Scientist: The target is 5-formyltetrahydrofolate cyclo-ligase from a dipteran insect. The site combines an N-terminal helix with an acidic stretch near the C-terminus. The binder is a nanobody, numbered sequentially rather than by an antibody scheme.

Target: MSQNPVKKVLRDKIKSIINGMTKEERDSQSSRIAQKIFNLPKYKIAQRVSVYFSTDKEVDTMPIIKDLFKNGKQVFVPTYKKNVMEMVQLYNLDDYNALPVTKWNIKQPNIDDNRMNCMECGLDLIILPGVAFTRNGNRLGHGMGYYDKFLTRYFEKHPKVHQSPDVTEPGTMLIGISFKQQIVDIDELPMEAHDYKLDLVVTSD

Starting nanobody: QVQLQESGGGLVQPGGSLRLSCAASGSTSRLKVRGWYRQPPGKQREWVATIFGDGFIVYADSVKGRFAISRDNAKNTVYLQMNDLKPEDTAVYYCNAVHGGAESWGQGTQVTVSS

This is the structural model for those sequences.
Amino acid sequence: MSQNPVKKVLRDKIKSIINGMTKEERDSQSSRIAQKIFNLPKYKIAQRVSVYFSTDKEVDTMPIIKDLFKNGKQVFVPTYKKNVMEMVQLYNLDDYNALPVTKWNIKQPNIDDNRMNCMECGLDLIILPGVAFTRNGNRLGHGMGYYDKFLTRYFEKHPKVHQSPDVTEPGTMLIGISFKQQIVDIDELPMEAHDYKLDLVVTSD
Amino acid sequence: QVQLQESGGGLVQPGGSLRLSCAASGSTSRLKVRGWYRQPPGKQREWVATIFGDGFIVYADSVKGRFAISRDNAKNTVYLQMNDLKPEDTAVYYCNAVHGGAESWGQGTQVTVSS
Repeated sequence: MSQNPVKKVLRDKIKSIINGMTKEERDSQSSRIAQKIFNLPKYKIAQRVSVYFSTDKEVDTMPIIKDLFKNGKQVFVPTYKKNVMEMVQLYNLDDYNALPVTKWNIKQPNIDDNRMNCMECGLDLIILPGVAFTRNGNRLGHGMGYYDKFLTRYFEKHPKVHQSPDVTEPGTMLIGISFKQQIVDIDELPMEAHDYKLDLVVTSD
Repeated sequence: QVQLQESGGGLVQPGGSLRLSCAASGSTSRLKVRGWYRQPPGKQREWVATIFGDGFIVYADSVKGRFAISRDNAKNTVYLQMNDLKPEDTAVYYCNAVHGGAESWGQGTQVTVSS
């Protein structure tokens, strides 16, 4: 795993800031972000969408997951085995409620459930977590590289196509969702060759 | 464009002190994150210290308590005060700045700690 010290220090700084937010502020921003996501042209037409399960210190993703199910869309979620992340289908809210919980109190599907893997079918939209984001789409993850490694494998099989937030295009759009406090200046976050740039970063603003 | 120039390196005995400077010129209004790195002989470049635009400072464990990073915004210069120097501190020292999703680097200054 790459351990760029500027990135490590920035992660620690941002996590400290997030820990100081009230639950009320996190919930308020999460609600506004979900509404913005619902209004995106790509989101409205997307049929296969991956979404992560949020912690209490992240933008709440459950409203997005519920909306996708309400609209009959296929939802894909992370599952982990050792150092490999996969995106596998979540079928409905009953399926979600039955998922096992890790020791970190996060649900994930069993790797052996024979669920549809997104590598087989491709995705229209990937909603990504992060520790920090720039408004132009740079993303700082938690340091394990799961999403960047997954995206490398994914785009080898499902070639990347240019995406614009204002116009729907074929291919997969990458969206980060971010509290205002997770936005950093482009001059604070160095990017490396293996770091993916997102197509859009959505905040409550 | 940003140019970074280190100075203040040299030969010093163990236990001695040096103060490195890193002057920035060019388009310096965007230089918020400044740092020091070093490359020991035959080894990979390693991080030493970082100072953020809001004054937040972090040090590598190997230099805590001995090195101090500071900045003078009027001169667009960052400093590394190195005290209680050890032979293990022998390296080429580089400063850097983060801007526009990239890092800029100076040419480096040699620090040699030897009797």

Colleague: All structures and binding changes here are predicted computationally, with no confirmation by measurement. Initially, the binder's R30 and K32 form salt bridges with target D187 and D185. CDR2 meets the helix around target V9 and K13, and CDR3 lies along target I186 to M191.

Scientist: What happens to binding when the binder carries V98K?

Colleague: Binding is predicted to deteriorate. In CDR3, V98 rests against target D187, E188 and P190. Lysine might seem suited to those acids, but the mutant cannot be placed reliably, so no contacts explain the loss.

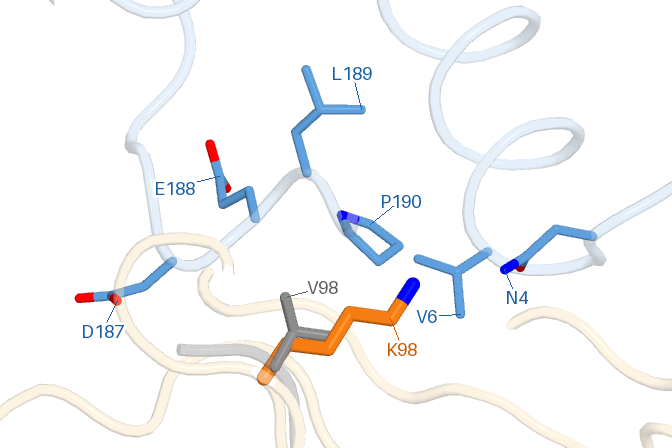
V98K overlaid on the earlier pose near target D187, E188 and P190, with the old side chain gray, the new one orange and target residues blue. Dashes in these pictures mark polar contacts in a single prediction; only those that persist from model to model count as bonds in the text.

Scientist: Explain what G101L does.

Colleague: It impairs predicted binding. G101 in CDR3 makes backbone-to-backbone hydrogen bonds with target I186 and M191. The mutant's pose is uncertain, but such a close approach may leave little room for a side chain.

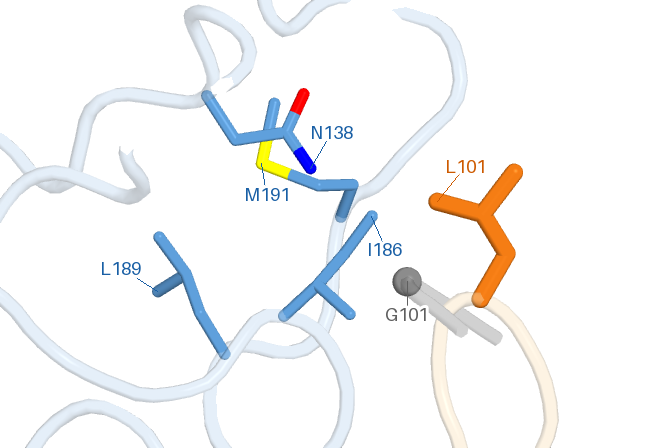
G101L near target I186, L189 and M191.

Scientist: Rate F52Y: helps, hurts, or neutral?

Colleague: It hurts in the prediction. F52 in CDR2 lies against target V9 and L10, and tyrosine gives no dependable pose. Its hydroxyl may be costly to bury beside those hydrophobic residues.

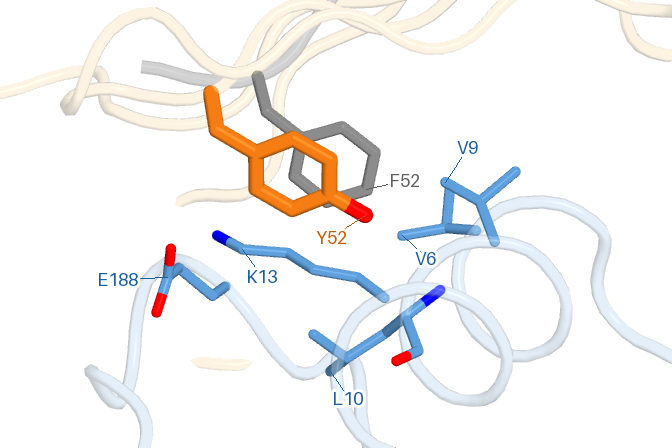
F52Y near target V9, L10 and K13.

Scientist: Is D54F harmful or helpful to the complex?

Colleague: Harmful, as modelled. D54 in CDR2 forms a salt bridge with target K13, which phenylalanine cannot make. Lost charge or added bulk could be responsible, but the mutant's placement is too uncertain to tell.

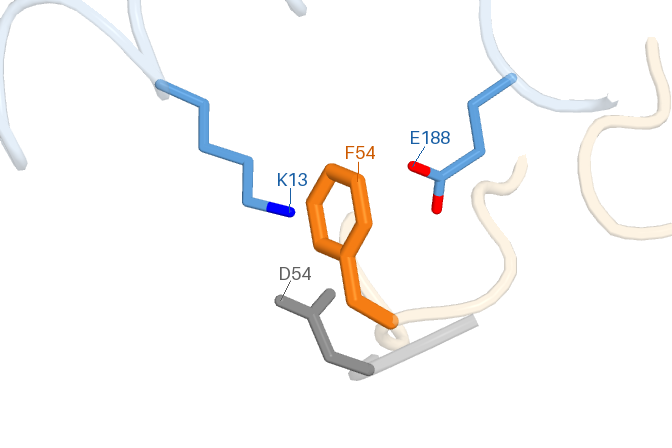
D54F near target K13 and E188.

Scientist: What happens with G101I?

Colleague: Binding is expected to deteriorate, and no clear pose emerges. Like leucine, isoleucine probably crowds the backbone pairing with target I186 and M191, and its branching restricts the loop's shape.

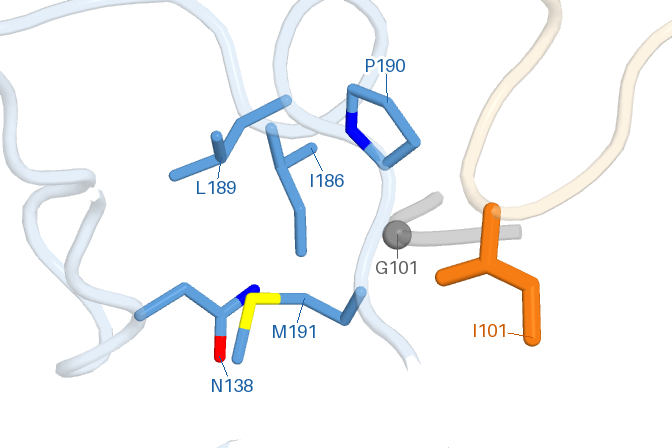
G101I near target I186, P190 and M191.

Scientist: Explain the effect of G100M.

Colleague: It enhances predicted binding. This CDR3 position keeps its backbone hydrogen bond to target D187 and adds packing against I186, a plausible partner for flexible, nonpolar methionine. Elsewhere, binder V33 gains target V6, while binder W47 and F52 lose target V9 and L10, respectively. This mutant becomes the running best.

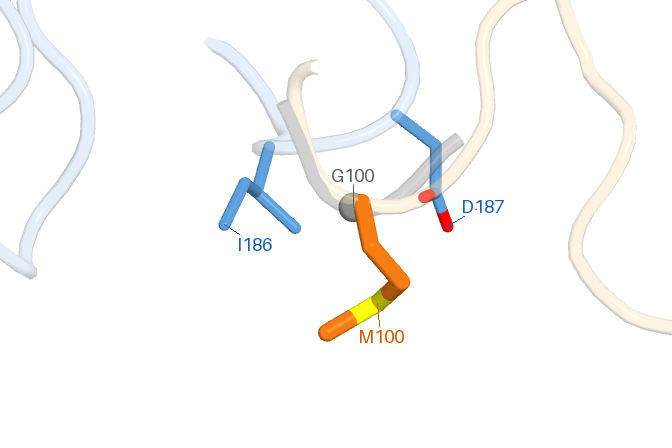
G100M near target I186 and D187.

Scientist: On that background, how do you rate V98L?

Colleague: It is predicted to hurt. Valine's contacts with target D187, E188 and P190 give way to an uncertain pose. The longer leucine may not fit the interface as it now sits.

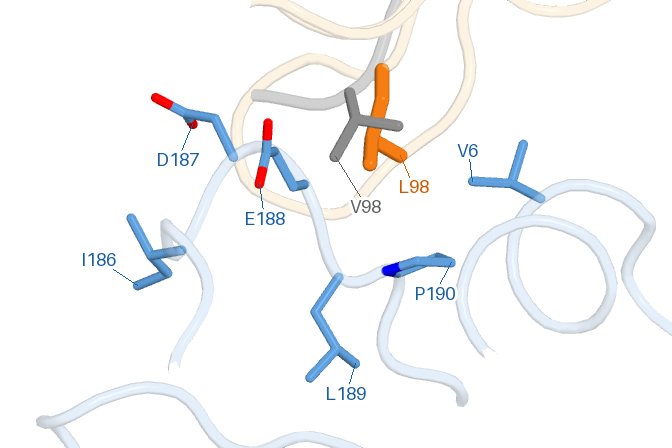
V98L near target D187, E188 and P190.

Scientist: Is G101Y harmful or helpful?

Colleague: Very harmful, by the prediction. There is no trustworthy pose, but an aromatic ring is presumably hard to accommodate where glycine hydrogen-bonds to target I186 and M191.

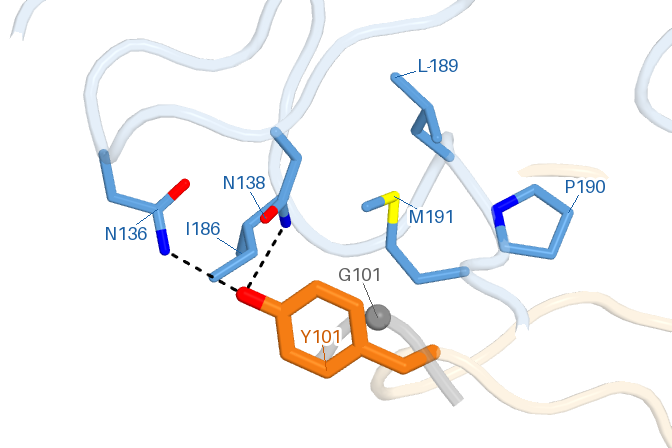
G101Y near target N138, I186 and M191.

Scientist: What happens when the binder carries D54Q?

Colleague: Predicted binding stays about level. The salt bridge to target K13 disappears, and the nanobody sits differently, with Q54 just grazing target D113. That says little about the bridge's worth in the original pose, and the mutation is not kept.

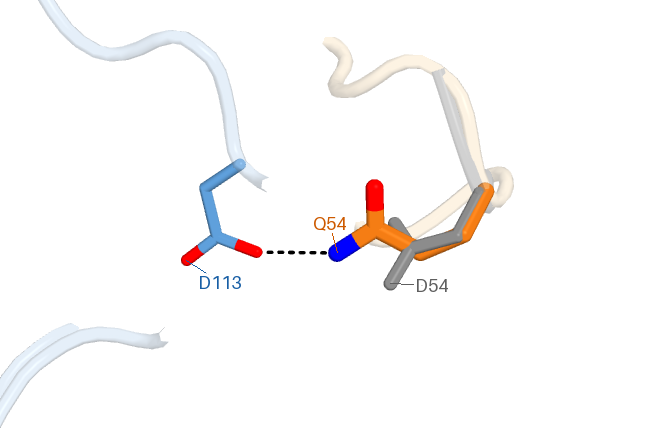
D54Q near target D113, with the old binder overlaid on the new pose.

Scientist: Explain what V58L does.

Colleague: It enhances computed binding. In CDR2, valine touches target V9, whereas leucine reaches D12 and K13, a helical turn further along. Binder W47 and T50 pick up target V9, and F52 regains L10. Binder V33, W47 and F56 lose target V6, P5 and V9, respectively. The extra reach seems to seat the helix better, and V58L joins G100M in the running best.

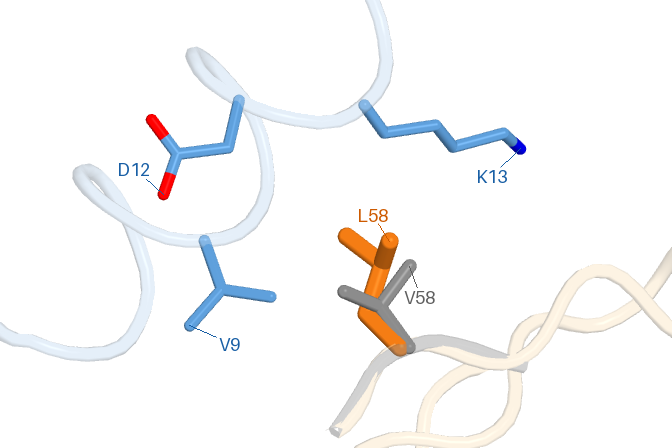
V58L near target V9, D12 and K13, with the old binder overlaid on the new pose.

Scientist: Does L58H help, hurt, or do neither?

Colleague: It hurts, as modelled. Histidine falls back from target D12 and K13 to V9. Binder W47 and F56 recover their earlier contacts, but T50, F52 and V98 lose target V9, K13 and E188, respectively. A flat, polar ring apparently cannot reproduce leucine's fit.

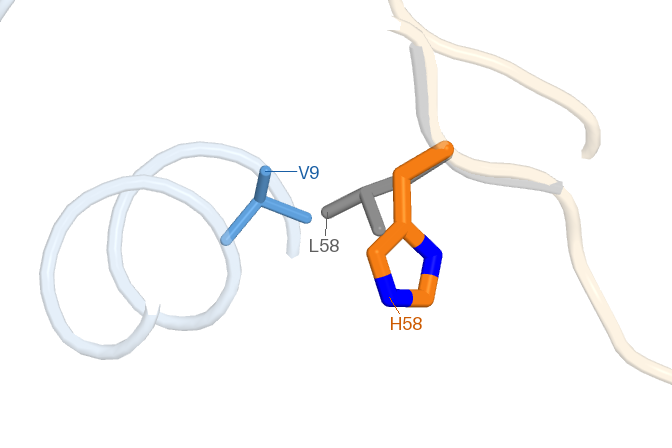
L58H near target V9, with the old binder overlaid on the new pose.

Scientist: Is G101P harmful or helpful?

Colleague: It is predicted to be harmful. Proline has no backbone NH to donate, and the bonds to target I186 and M191 vanish with no stable contact in their place. Binder M100 trades its hydrogen bond for packing against target D187 and L189, and binder K32 loses packing against target D185, suggesting that the disturbance spreads.

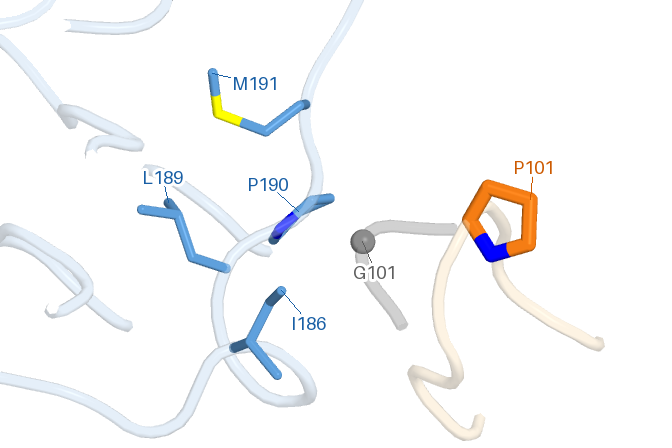
G101P near target I186, L189 and M191.

Scientist: What happens to binding with L58I?

Colleague: It is predicted to deteriorate sharply. Isoleucine meets target V9 instead of D12 and K13, and the same three contacts disappear elsewhere as with histidine, although binder K32 and W47 gain target E188 and P5. Since isoleucine is leucine's isomer, shape probably matters here, but the contacts do not explain the size of the drop.

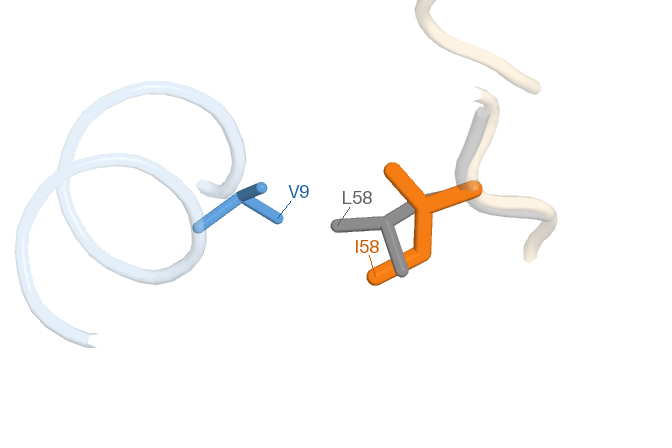
L58I near target V9, with the old binder overlaid on the new pose.

Scientist: Explain the effect of G53E.

Colleague: It impairs modelled binding. G53 in CDR2 only brushes target E188, and glutamate finds no lasting partner. Repulsion between the acids or lost loop flexibility is possible, though the contacts establish neither.

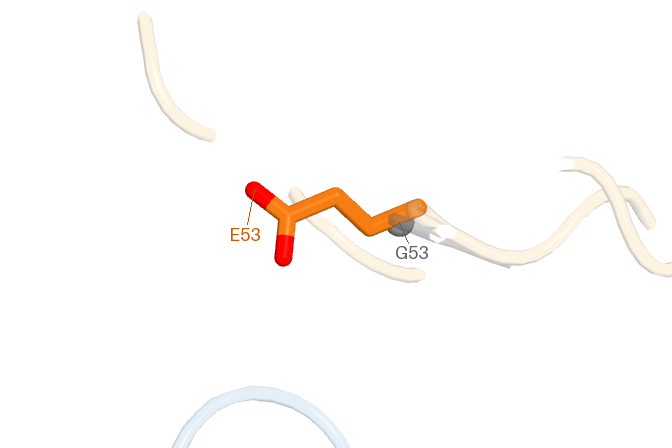
G53E, with no target residue close enough to draw.

Scientist: How do you rate E103L?

Colleague: It helps in the prediction. E103 in CDR3 hydrogen-bonds to target N4 and touches V6 and P190, while leucine settles against P5. Binder V98 gains target V6, but M100 and G101 lose their backbone bonds to target D187 and I186. Nonpolar packing at the start of the helix may outweigh those losses. The running best takes on E103L.

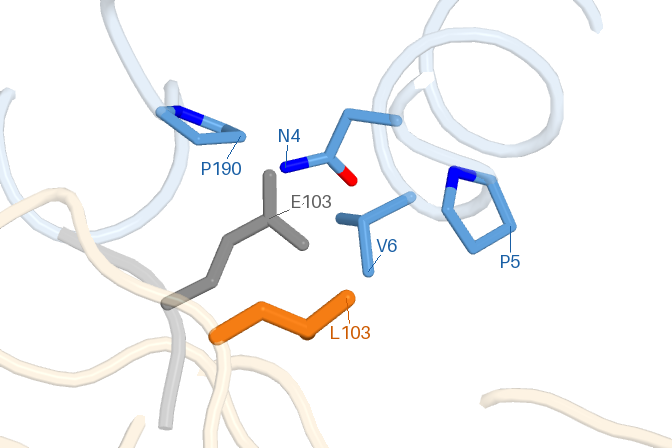
E103L near target N4, P5, V6 and P190.

Scientist: Is M100R harmful or helpful?

Colleague: Neither; it is predicted to be roughly neutral. M100 has no consistent target contact by now, and arginine only skims target D187, so there seems little to lose or gain. Methionine stays.

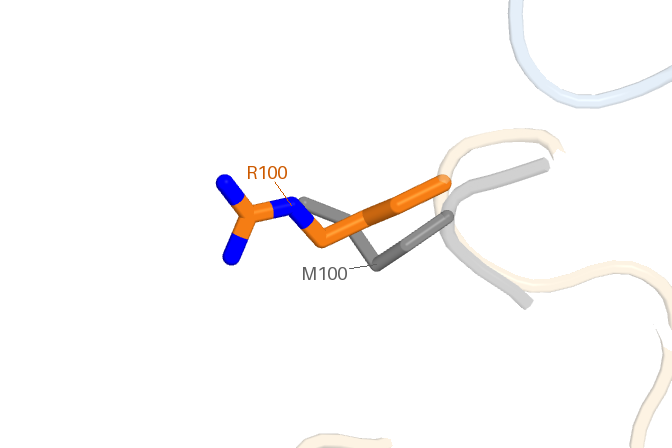
M100R, with no target residue close enough to draw.

Scientist: What happens when this running best carries V98L?

Colleague: Binding is predicted to improve, and the mutation is kept. Valine now leans on target V6, whereas leucine reaches E188 and P190, and binder L58 adds target V9. The same mutation fares worse without V58L and E103L, so those may reposition the binder enough to suit a longer side chain. Their separate roles in that reversal are unresolved.

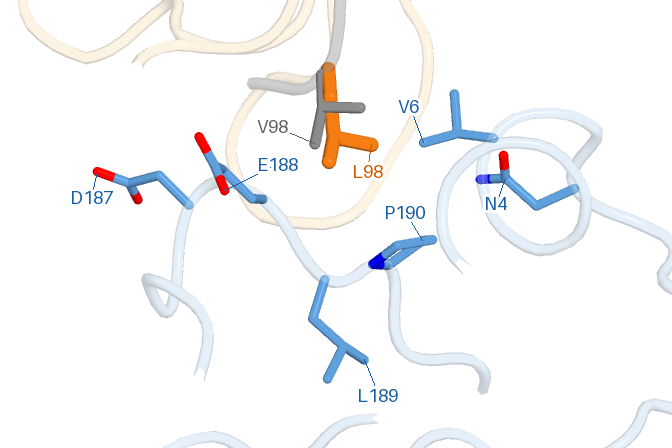
V98L near target V6, E188 and P190.

Scientist: Which design is best overall?

Colleague: V58L/V98L/G100M/E103L, which is predicted to bind far better than the start and has a confidently modelled interface.

Final nanobody: QVQLQESGGGLVQPGGSLRLSCAASGSTSRLKVRGWYRQPPGKQREWVATIFGDGFILYADSVKGRFAISRDNAKNTVYLQMNDLKPEDTAVYYCNALHMGALSWGQGTQVTVSS

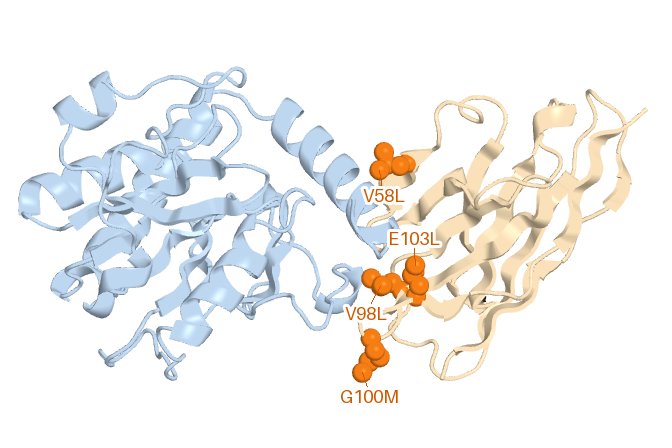
The final complex, with the target pale blue, the binder pale orange and side chains that differ from the start as orange spheres.

Scientist: What does this target want from a binder?

Colleague: The predictions favor largely hydrophobic packing along its N-terminal helix. Binder L103 covers target N4 to V6, binder W47, T50 and F52 surround target V9, and binder F56 meets target K13 and I17. Binder position 58 favors leucine, which spans target V9, D12 and K13. At the acidic stretch, binder R30 and K32 retain their salt bridges, though no mutant tests them, and L98 suits target E188 and P190 once the other leucines are present. Methionine at binder position 100 helps initially but is later interchangeable with arginine.

They also favor keeping the binder's G53 and G101, and a polar residue at 54, where aspartate pairs with target K13. They disfavor bulk or proline at 101, tyrosine at 52, glutamate at 53, phenylalanine at 54, histidine or isoleucine at 58, and lysine at 98, although a rejected mutation can deserve another look once the surrounding interface changes.